Substitution by substitution: a minibinder against a DUF4279 protein

The target is a DUF4279 domain-containing protein from Lachnospiraceae: MDKTNLMVEFSIIGEDFNPEKITKMLMVEPTEYYMKGSKNERNFEMKESCWSISTGYVETLYVSELFDELLHKLTNKKEKIVKLKKEYNLTCKFFIVINIEENIKPAIYLDKEIVEFANFLEAEFDFDMYIY

The starting design is an 85-residue minibinder: MRSHTERIDGLQLDYAVEPDGTAHVRLGAYDPDGDEPEDAMEGTIQVDLDDLDLPDAELARLILRTARMEDPEFYAVAKELRRRR

The two are predicted to dock like this:
């Protein structure tokens, strides 16, 4: 991409659980998932299981737009996510990738709704920024 | 062939780039005790020829970004390795 682009991902992570349980309980298809012990094509073994939903990379200058996209899919599922977290001892996390092109910087604004959703799930934010 | 090792946000990236832009990459978690990472993933990515003039550290960051954006396996592995810090 030639312009500043962002991606936001919401992940549910645990040591050893079946991600299909999350898909079935939430009725939401993940963008990506993997299981502890799986080996990829390069023979690297994953040590945790993960279920993720992502916006993909989007040419926008507003992180909030991508969070809103995910929250639209997840807000009415948060109580079910808490149940899954307790049953399988899971952790929730947001991953944010920011690719800055030509020194055109995005707005990083986490409004009250985003903060309350993350707090309800005890989810942390992990920002990964690249400047070009 | 140009080679370099770079530490980026809890990761160790080793690369060797051929003149045609083929980058051989090894990605592992950084171990402050000095040992080679035991859990490392190897692979290849293509680097644009225009970027081969970048300094070693900048080329390393570009390689990592490219790998993570273009290869779901590199993205997933990098994500898990960073959680170990």
């Amino acid at each position: 991409m030639d312009k500043t682009n962002l991606m936001v991902e919401f992940s549910i992570i645990g040591e050893d659980f079946n991600p299909e349980k999350i898909t079935k309980m939430l009725m939401v298809e993940p963008t990506e998932y993997y299981m502890k012990g799986s080996k990829n094509e390069r023979n690297f073994e994953m040590k945790e299981s993960c279920w993720s939903i992502s916006t993909g990379y989007v040419e926008t200058l507003y992180v909030s737009e991508l969070f809103d996209e995910l929250l639209h899919k997840l807000t009415n599922k948060k109580e079910k996510i808490v149940k899954l977290k307790k049953e399988y001892n899971l952790t929730c996390k947001f991953f944010i990738v920011i690719n800055i092109e030509e020194n055109i910087k995005p707005a990083i604004y986490l409004d009250k709704e985003i903060v309350e959703f993350a707090n309800f799930l005890e989810a942390e934010f992990d920002f990964d920024m690249y400047i070009y | 062939m140009r080679s370099h090792t770079e530490r980026i946000d809890g990761l160790q990236l080793d690369y060797a780039v051929e003149p045609d832009g083929t980058a051989h990459v090894r990605l592992g978690a950084y171990d402050p005790d000095g040992d080679e990472p035991e859990d490392a993933m190897e692979g290849t990515i293509q680097v644009d020829l225009d970027d081969l003039d970048l300094p070693d550290a900048e080329l390393a960051r570009l390689i990592l970004r490219t790998a993570r954006m273009e290869d779901p396996e590199f993205y997933a592995v990098a994500k898990e390795l960073r959680r170990r810090r």

The site lies mostly on the target's strands. Binder helix 2 meets target Tyr57, Tyr130 and Tyr132, while helix 3 reaches target Glu9, Phe44 and Phe95. The target also presents the acidic Glu101, Asp126 and Asp128 and the basic Arg42 and Lys47.

All structures and outcomes here are predicted, and none is measured. Each trial makes substitutions in the best binder so far, called the template, and is compared with it.

1. What do p.Asp51Leu, p.Arg65Gly and p.Glu73Ala do together? Result: The variant ranks higher and becomes the template. In helix 2, Gly65 gives up the arginine's packing and its salt bridge to target Glu101, while binder Arg61 gains contacts with target Asp128, Met129 and Tyr130. In helix 3, Ala73 removes an acid near target Glu41, along with a salt bridge to target Arg42. Leu51, in helix 1, only grazes target Tyr132. Glycine may let helix 2 settle closer, but no single substitution can be credited.

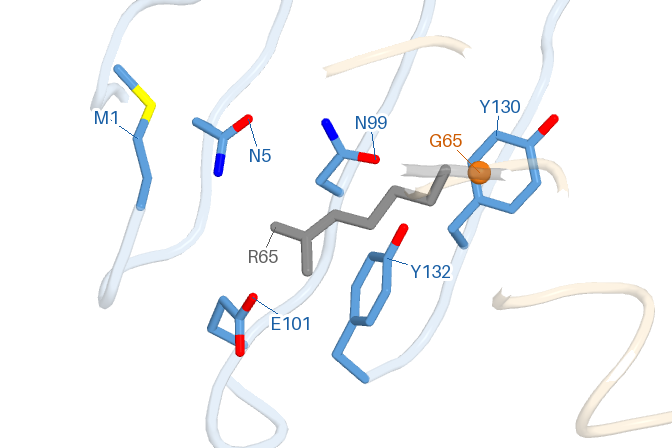
p.Arg65Gly with target Asn99, Glu101, Tyr130 and Tyr132; the old side chain is gray, the new one orange and the target residues blue. Here and below, any dashes link polar atoms that lie close in one sampled model; the text follows the consensus of the predictions, so the two can differ.

2. How does p.Glu42Leu, in strand 4, fare? Result: It ranks lower, and the template stays. Both glutamate and leucine make only glancing contact with target Arg42, so the contacts do not explain the drop.

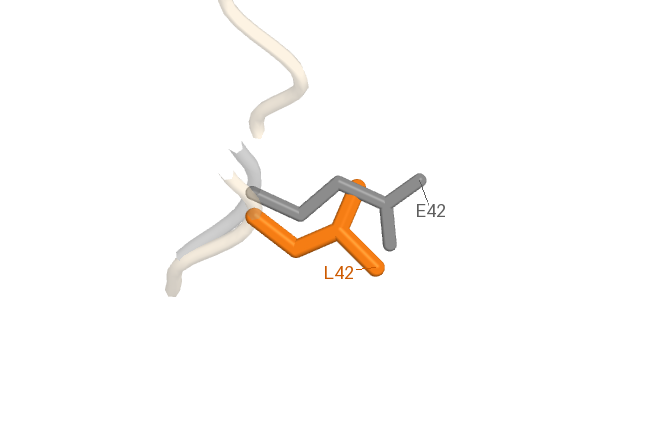
p.Glu42Leu, with no target residue near enough to draw.

3. What is the effect of p.Leu64His in helix 2? Result: Predicted binding is greatly reduced, so Leu64 is kept. Either side chain merely brushes target Tyr130. Farther away, binder Lys79 loses its hydrogen bond to target Ser52 and binder Arg82 its packing against target Asp128, though binder Ala73 gains contact with target Asn40. The polar ring may disturb the binder's own packing and shift helix 3.

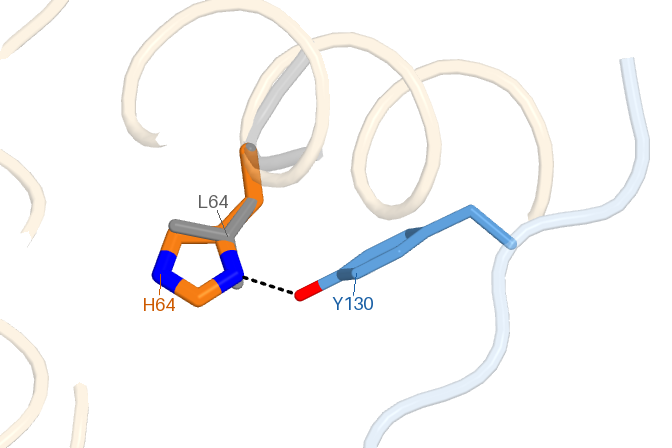
p.Leu64His with target Tyr130.

4. What follows from combining p.Leu51Asn, p.Leu62Ile and p.Glu80Lys? Result: The variant is far inferior by the score and is dropped. It cannot be placed reliably on the target, so its contacts are unknown. In the template, Leu62 rests against target Tyr130, Ile131 and Tyr132, Glu80 hydrogen-bonds to the backbone of target Lys47 and Glu48, and Leu51 is peripheral. Reshaping one contact or reversing the charge at another could be responsible.

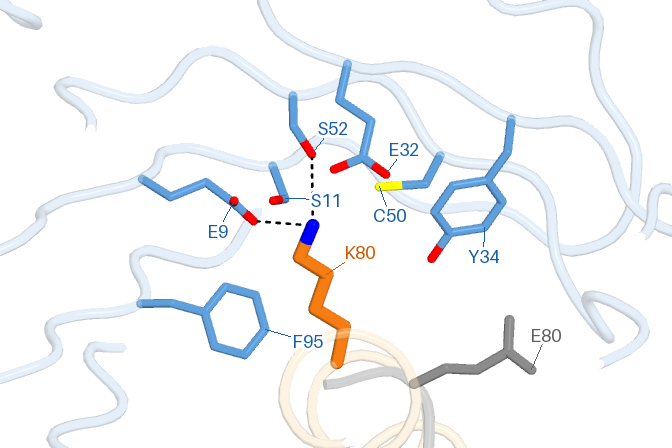
p.Glu80Lys with target residues including Glu9, Glu32, Tyr34 and Phe95.

5. What happens with p.Lys79Leu in helix 3? Result: It is predicted to be very harmful, and Lys79 stays. The lysine forms a salt bridge with target Glu9, hydrogen-bonds to target Ser52 and lies against target Phe95. With leucine, no dependable binding arrangement emerges. Leucine offers hydrocarbon but neither polar interaction, which suggests that the charged tip matters here.

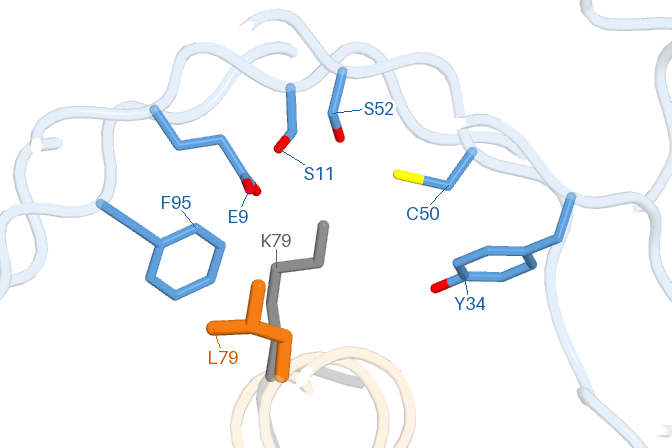
p.Lys79Leu with target residues including Glu9, Ser52 and Phe95.

6. How do p.Asp39Glu, p.Lys79Gln and p.Arg82Asn fare as a set? Result: The variant ranks far lower and is discarded. Its position on the target is uncertain. All three original residues form salt bridges: binder Asp39 with target Lys47, binder Lys79 with target Glu9, and binder Arg82 with target Asp126 and Asp128. Losing two positive charges that face acids is a plausible cause, though the longer side chain at 39 may contribute.

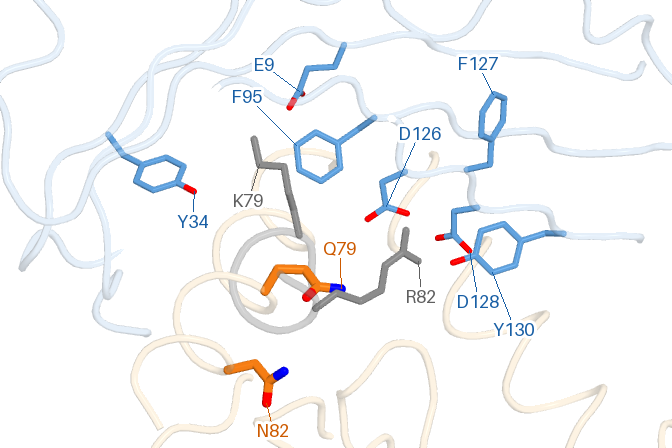
p.Lys79Gln and p.Arg82Asn laid onto the template's pose, with target residues including Glu9, Asp126 and Asp128.

7. What does p.Leu62Tyr do in helix 2? Result: Predicted binding is reduced, and Leu62 remains. Leucine touches target Tyr130, Ile131 and Tyr132, whereas tyrosine keeps only the last. Binder Arg61 also loses its hold on target Asp128, Met129 and Tyr130, although binder Leu64 now leans on that Tyr130. The larger ring probably keeps this part of the helix from seating as before.

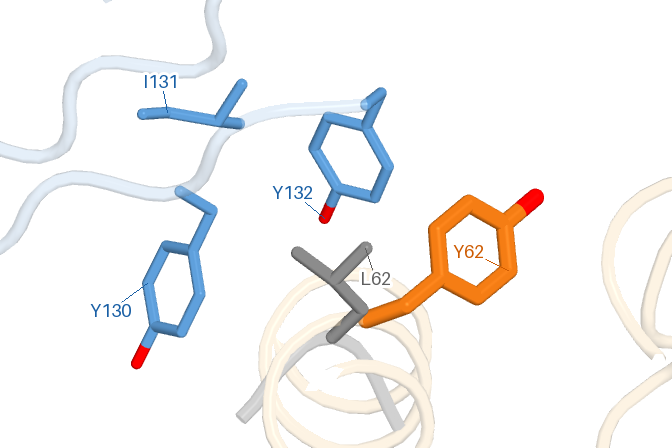
p.Leu62Tyr with target Tyr130, Ile131 and Tyr132.

8. What comes of the loop substitutions p.Ala40His, p.Asp71Tyr and p.Arg83Phe? Result: The variant is inferior by the score, so the template stands. Phe83 finds packing against target Phe95, where arginine has no lasting contact, and position 40 still only skims target Phe44. Tyr71 removes an acid near target Glu41 but forfeits the salt bridge to target Arg42. That loss may outweigh the new aromatic contact, though the trial cannot separate them.

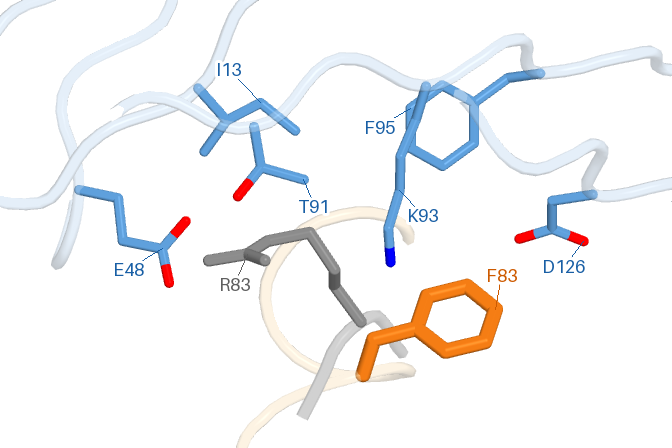
p.Arg83Phe with target residues including Ile13, Lys93 and Phe95.

9. What is the effect of p.Glu80Gln in helix 3? Result: Predicted binding is improved, and Gln80 joins the template. Glutamate puts a negative charge beside target Glu48. Glutamine packs against that residue, though it loses the hydrogen bond to its backbone, and keeps the contacts with target Met46 and Lys47. Binder Arg84 gains a salt bridge to target Asp128 and a hydrogen bond to the backbone of target Phe127. The amide likely relieves repulsion while preserving shape.

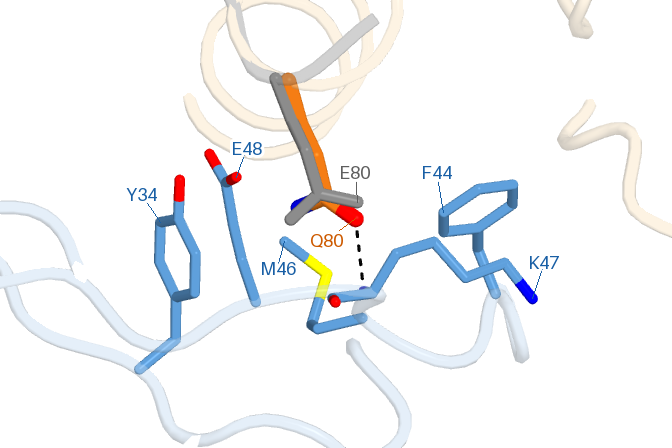
p.Glu80Gln with target residues including Met46, Lys47 and Glu48.

10. What do p.Glu42Asn, p.Ala73Trp and p.Arg82Leu do together? Result: The set is predicted to be very harmful and is left behind. No trustworthy model of the complex emerges. Leu82 cannot reproduce the arginine's salt bridges to target Asp126 and Asp128, and Trp73 may crowd target Asn40, Glu41 and Arg42, which alanine only grazes. Binder Glu42 has little contact to lose, but no one substitution can be blamed.

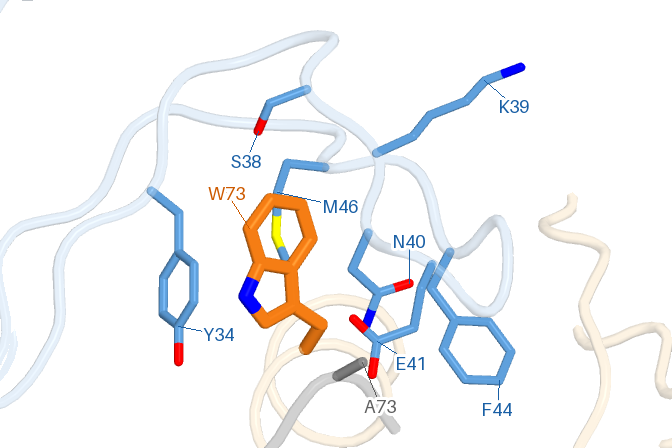
p.Ala73Trp with target residues including Tyr34, Asn40 and Glu41.

11. How does p.Met69Arg, in helix 2, fare? Result: It is superior by the score and becomes the template. Methionine packs only against target Tyr57. Arginine keeps that contact, extends to target Asn99 and Tyr132, and forms a salt bridge with target Glu101, the former partner of binder Arg65. Binder Gly65 gains a backbone hydrogen bond to target Tyr132, and binder Leu62 renews its packing against target Tyr130 and Ile131. A long, positively tipped side chain appears to suit these rings and their neighboring acid.

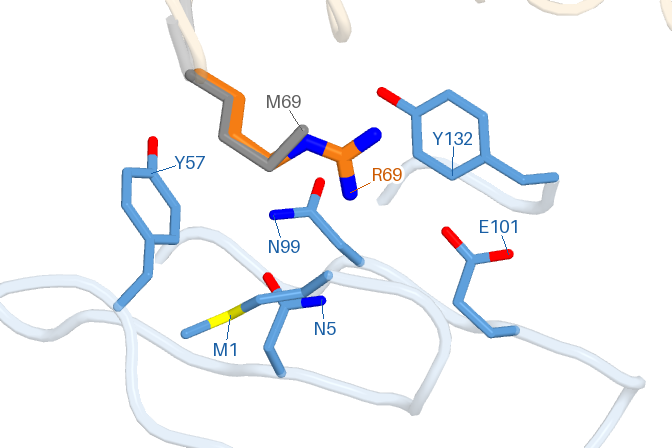
p.Met69Arg with target residues including Tyr57, Asn99, Glu101 and Tyr132.

12. What follows from combining p.Glu42Asp, p.Leu62Ile and p.Ala73Arg? Result: The variant ranks far lower and is dropped. Ile62 loses packing against target Tyr130 and Ile131. Arg73 pairs with target Glu41 but brings positive charge near target Arg42, while Asp42 stays peripheral. Binder Arg84 loses its links to target Asp126, Phe127 and Asp128, although binder Lys79 and Arg82 gain contacts. Poorer packing and repulsion could both contribute.

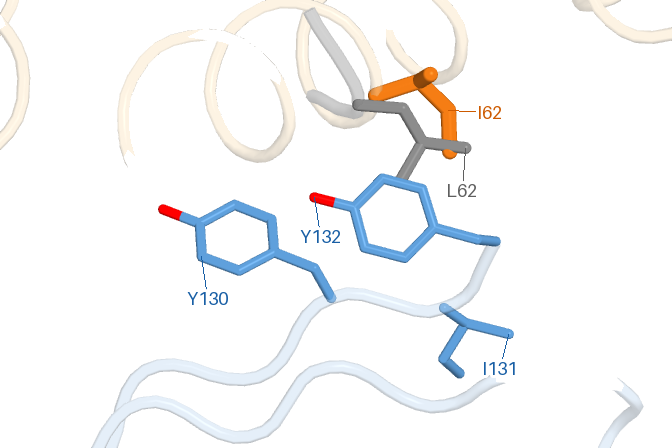
p.Leu62Ile with target Tyr130, Ile131 and Tyr132.

13. What happens with p.Asp71Pro, in the loop between helices 2 and 3? Result: Predicted binding is sharply reduced, so Asp71 stays. Aspartate forms a salt bridge with target Arg42, whereas the variant has no reliable placement. Proline removes the charge and restricts the backbone, and either change might unsettle this connection.

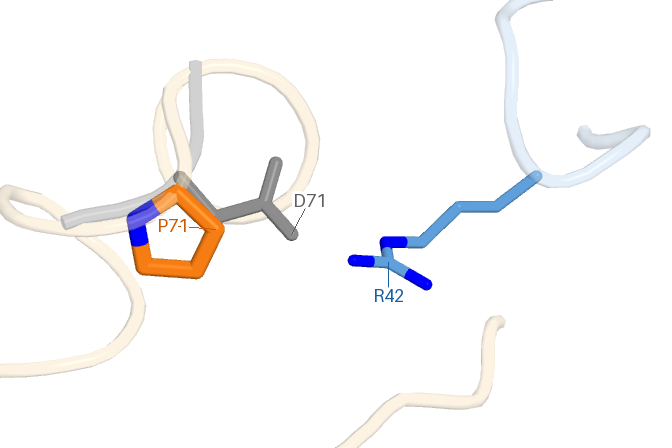
p.Asp71Pro laid onto the template's pose, with target Arg42.

14. What does the loop substitution p.Asp39Thr do? Result: It is far inferior by the score, and Asp39 is retained. Aspartate lies against target Phe44 and Lys47 and forms a salt bridge with the lysine. Threonine holds no steady contact, and binder Leu62 loses its packing against target Tyr130. The negative charge probably helps tether this loop.

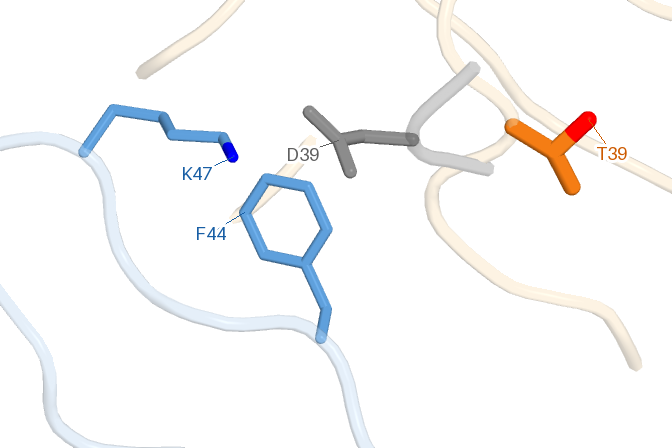
p.Asp39Thr with target Phe44 and Lys47.

15. What is the effect of p.Arg69Phe in helix 2? Result: It ranks far lower, leaving Arg69 in place. Like methionine, phenylalanine reaches only target Tyr57. The salt bridge to target Glu101 and the packing against target Asn99 and Tyr132 disappear, as do the contacts that binder Leu62 and Gly65 gain in trial 11. Hydrophobic bulk seems a poor replacement for reach and charge here.

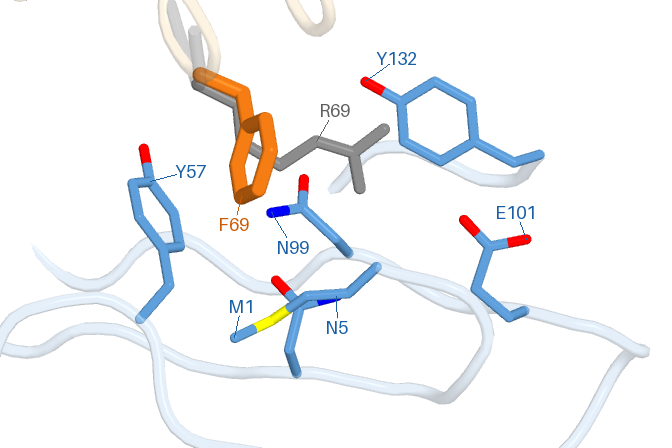
p.Arg69Phe with target residues including Tyr57, Asn99, Glu101 and Tyr132.

16. How does p.Glu42Tyr, in strand 4, fare? Result: Predicted binding is essentially unchanged, and the template keeps Glu42. Tyrosine, like glutamate, only brushes target Arg42. A negative charge thus seems unnecessary here, and the contacts do not reveal why tyrosine is tolerated when leucine ranks lower.

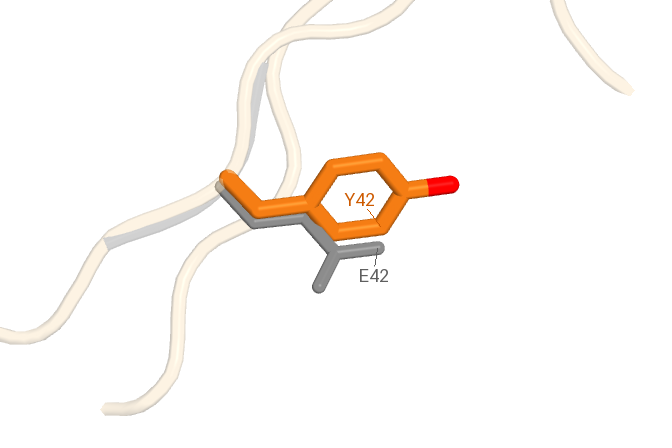
p.Glu42Tyr, with no target residue near enough to draw.

The best design is the template from trial 11, carrying p.Asp51Leu, p.Arg65Gly, p.Met69Arg, p.Glu73Ala and p.Glu80Gln. It ranks far higher than the start, and its interface is predicted with confidence.

Final sequence: MRSHTERIDGLQLDYAVEPDGTAHVRLGAYDPDGDEPEDAMEGTIQVDLDLLDLPDAELARLILGTARREDPAFYAVAKQLRRRR

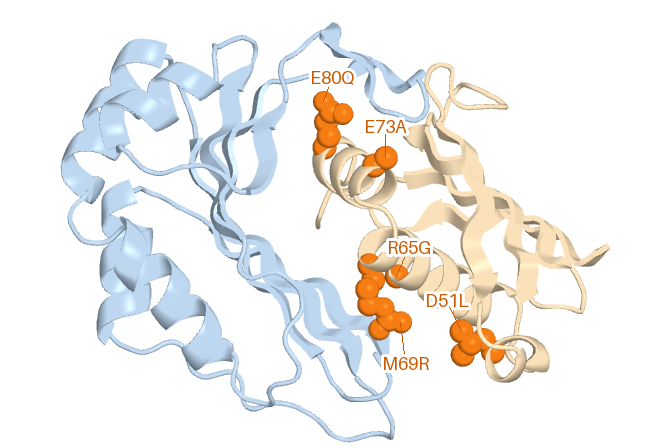
The final complex, with the target pale blue, the binder pale orange and the side chains that differ from the start as orange spheres.

So what does this target want? The predictions favor charges matched to each part of the site. Binder Arg69 and Lys79 have the clearest support, each pairing with a target acid (Glu101 and Glu9, respectively) while packing against aromatic surface. Binder Arg61, Arg68, Arg82 and Arg84 gather around target Asp128, the last two also reaching Asp126, though none is tested alone. Aspartates are favored at binder positions 39 and 71, opposite target Lys47 and Arg42, and neutral glutamine is preferred to glutamate at 80, beside target Glu48.

For shape, the predictions favor leucine at binder positions 62 and 64. Small residues at 65 and 73 also appear suitable, although that evidence comes only from combined substitutions. The changes to avoid are hydrophobic replacements at 69 or 79, loss of either loop aspartate, tyrosine at 62, histidine at 64 and leucine at 42.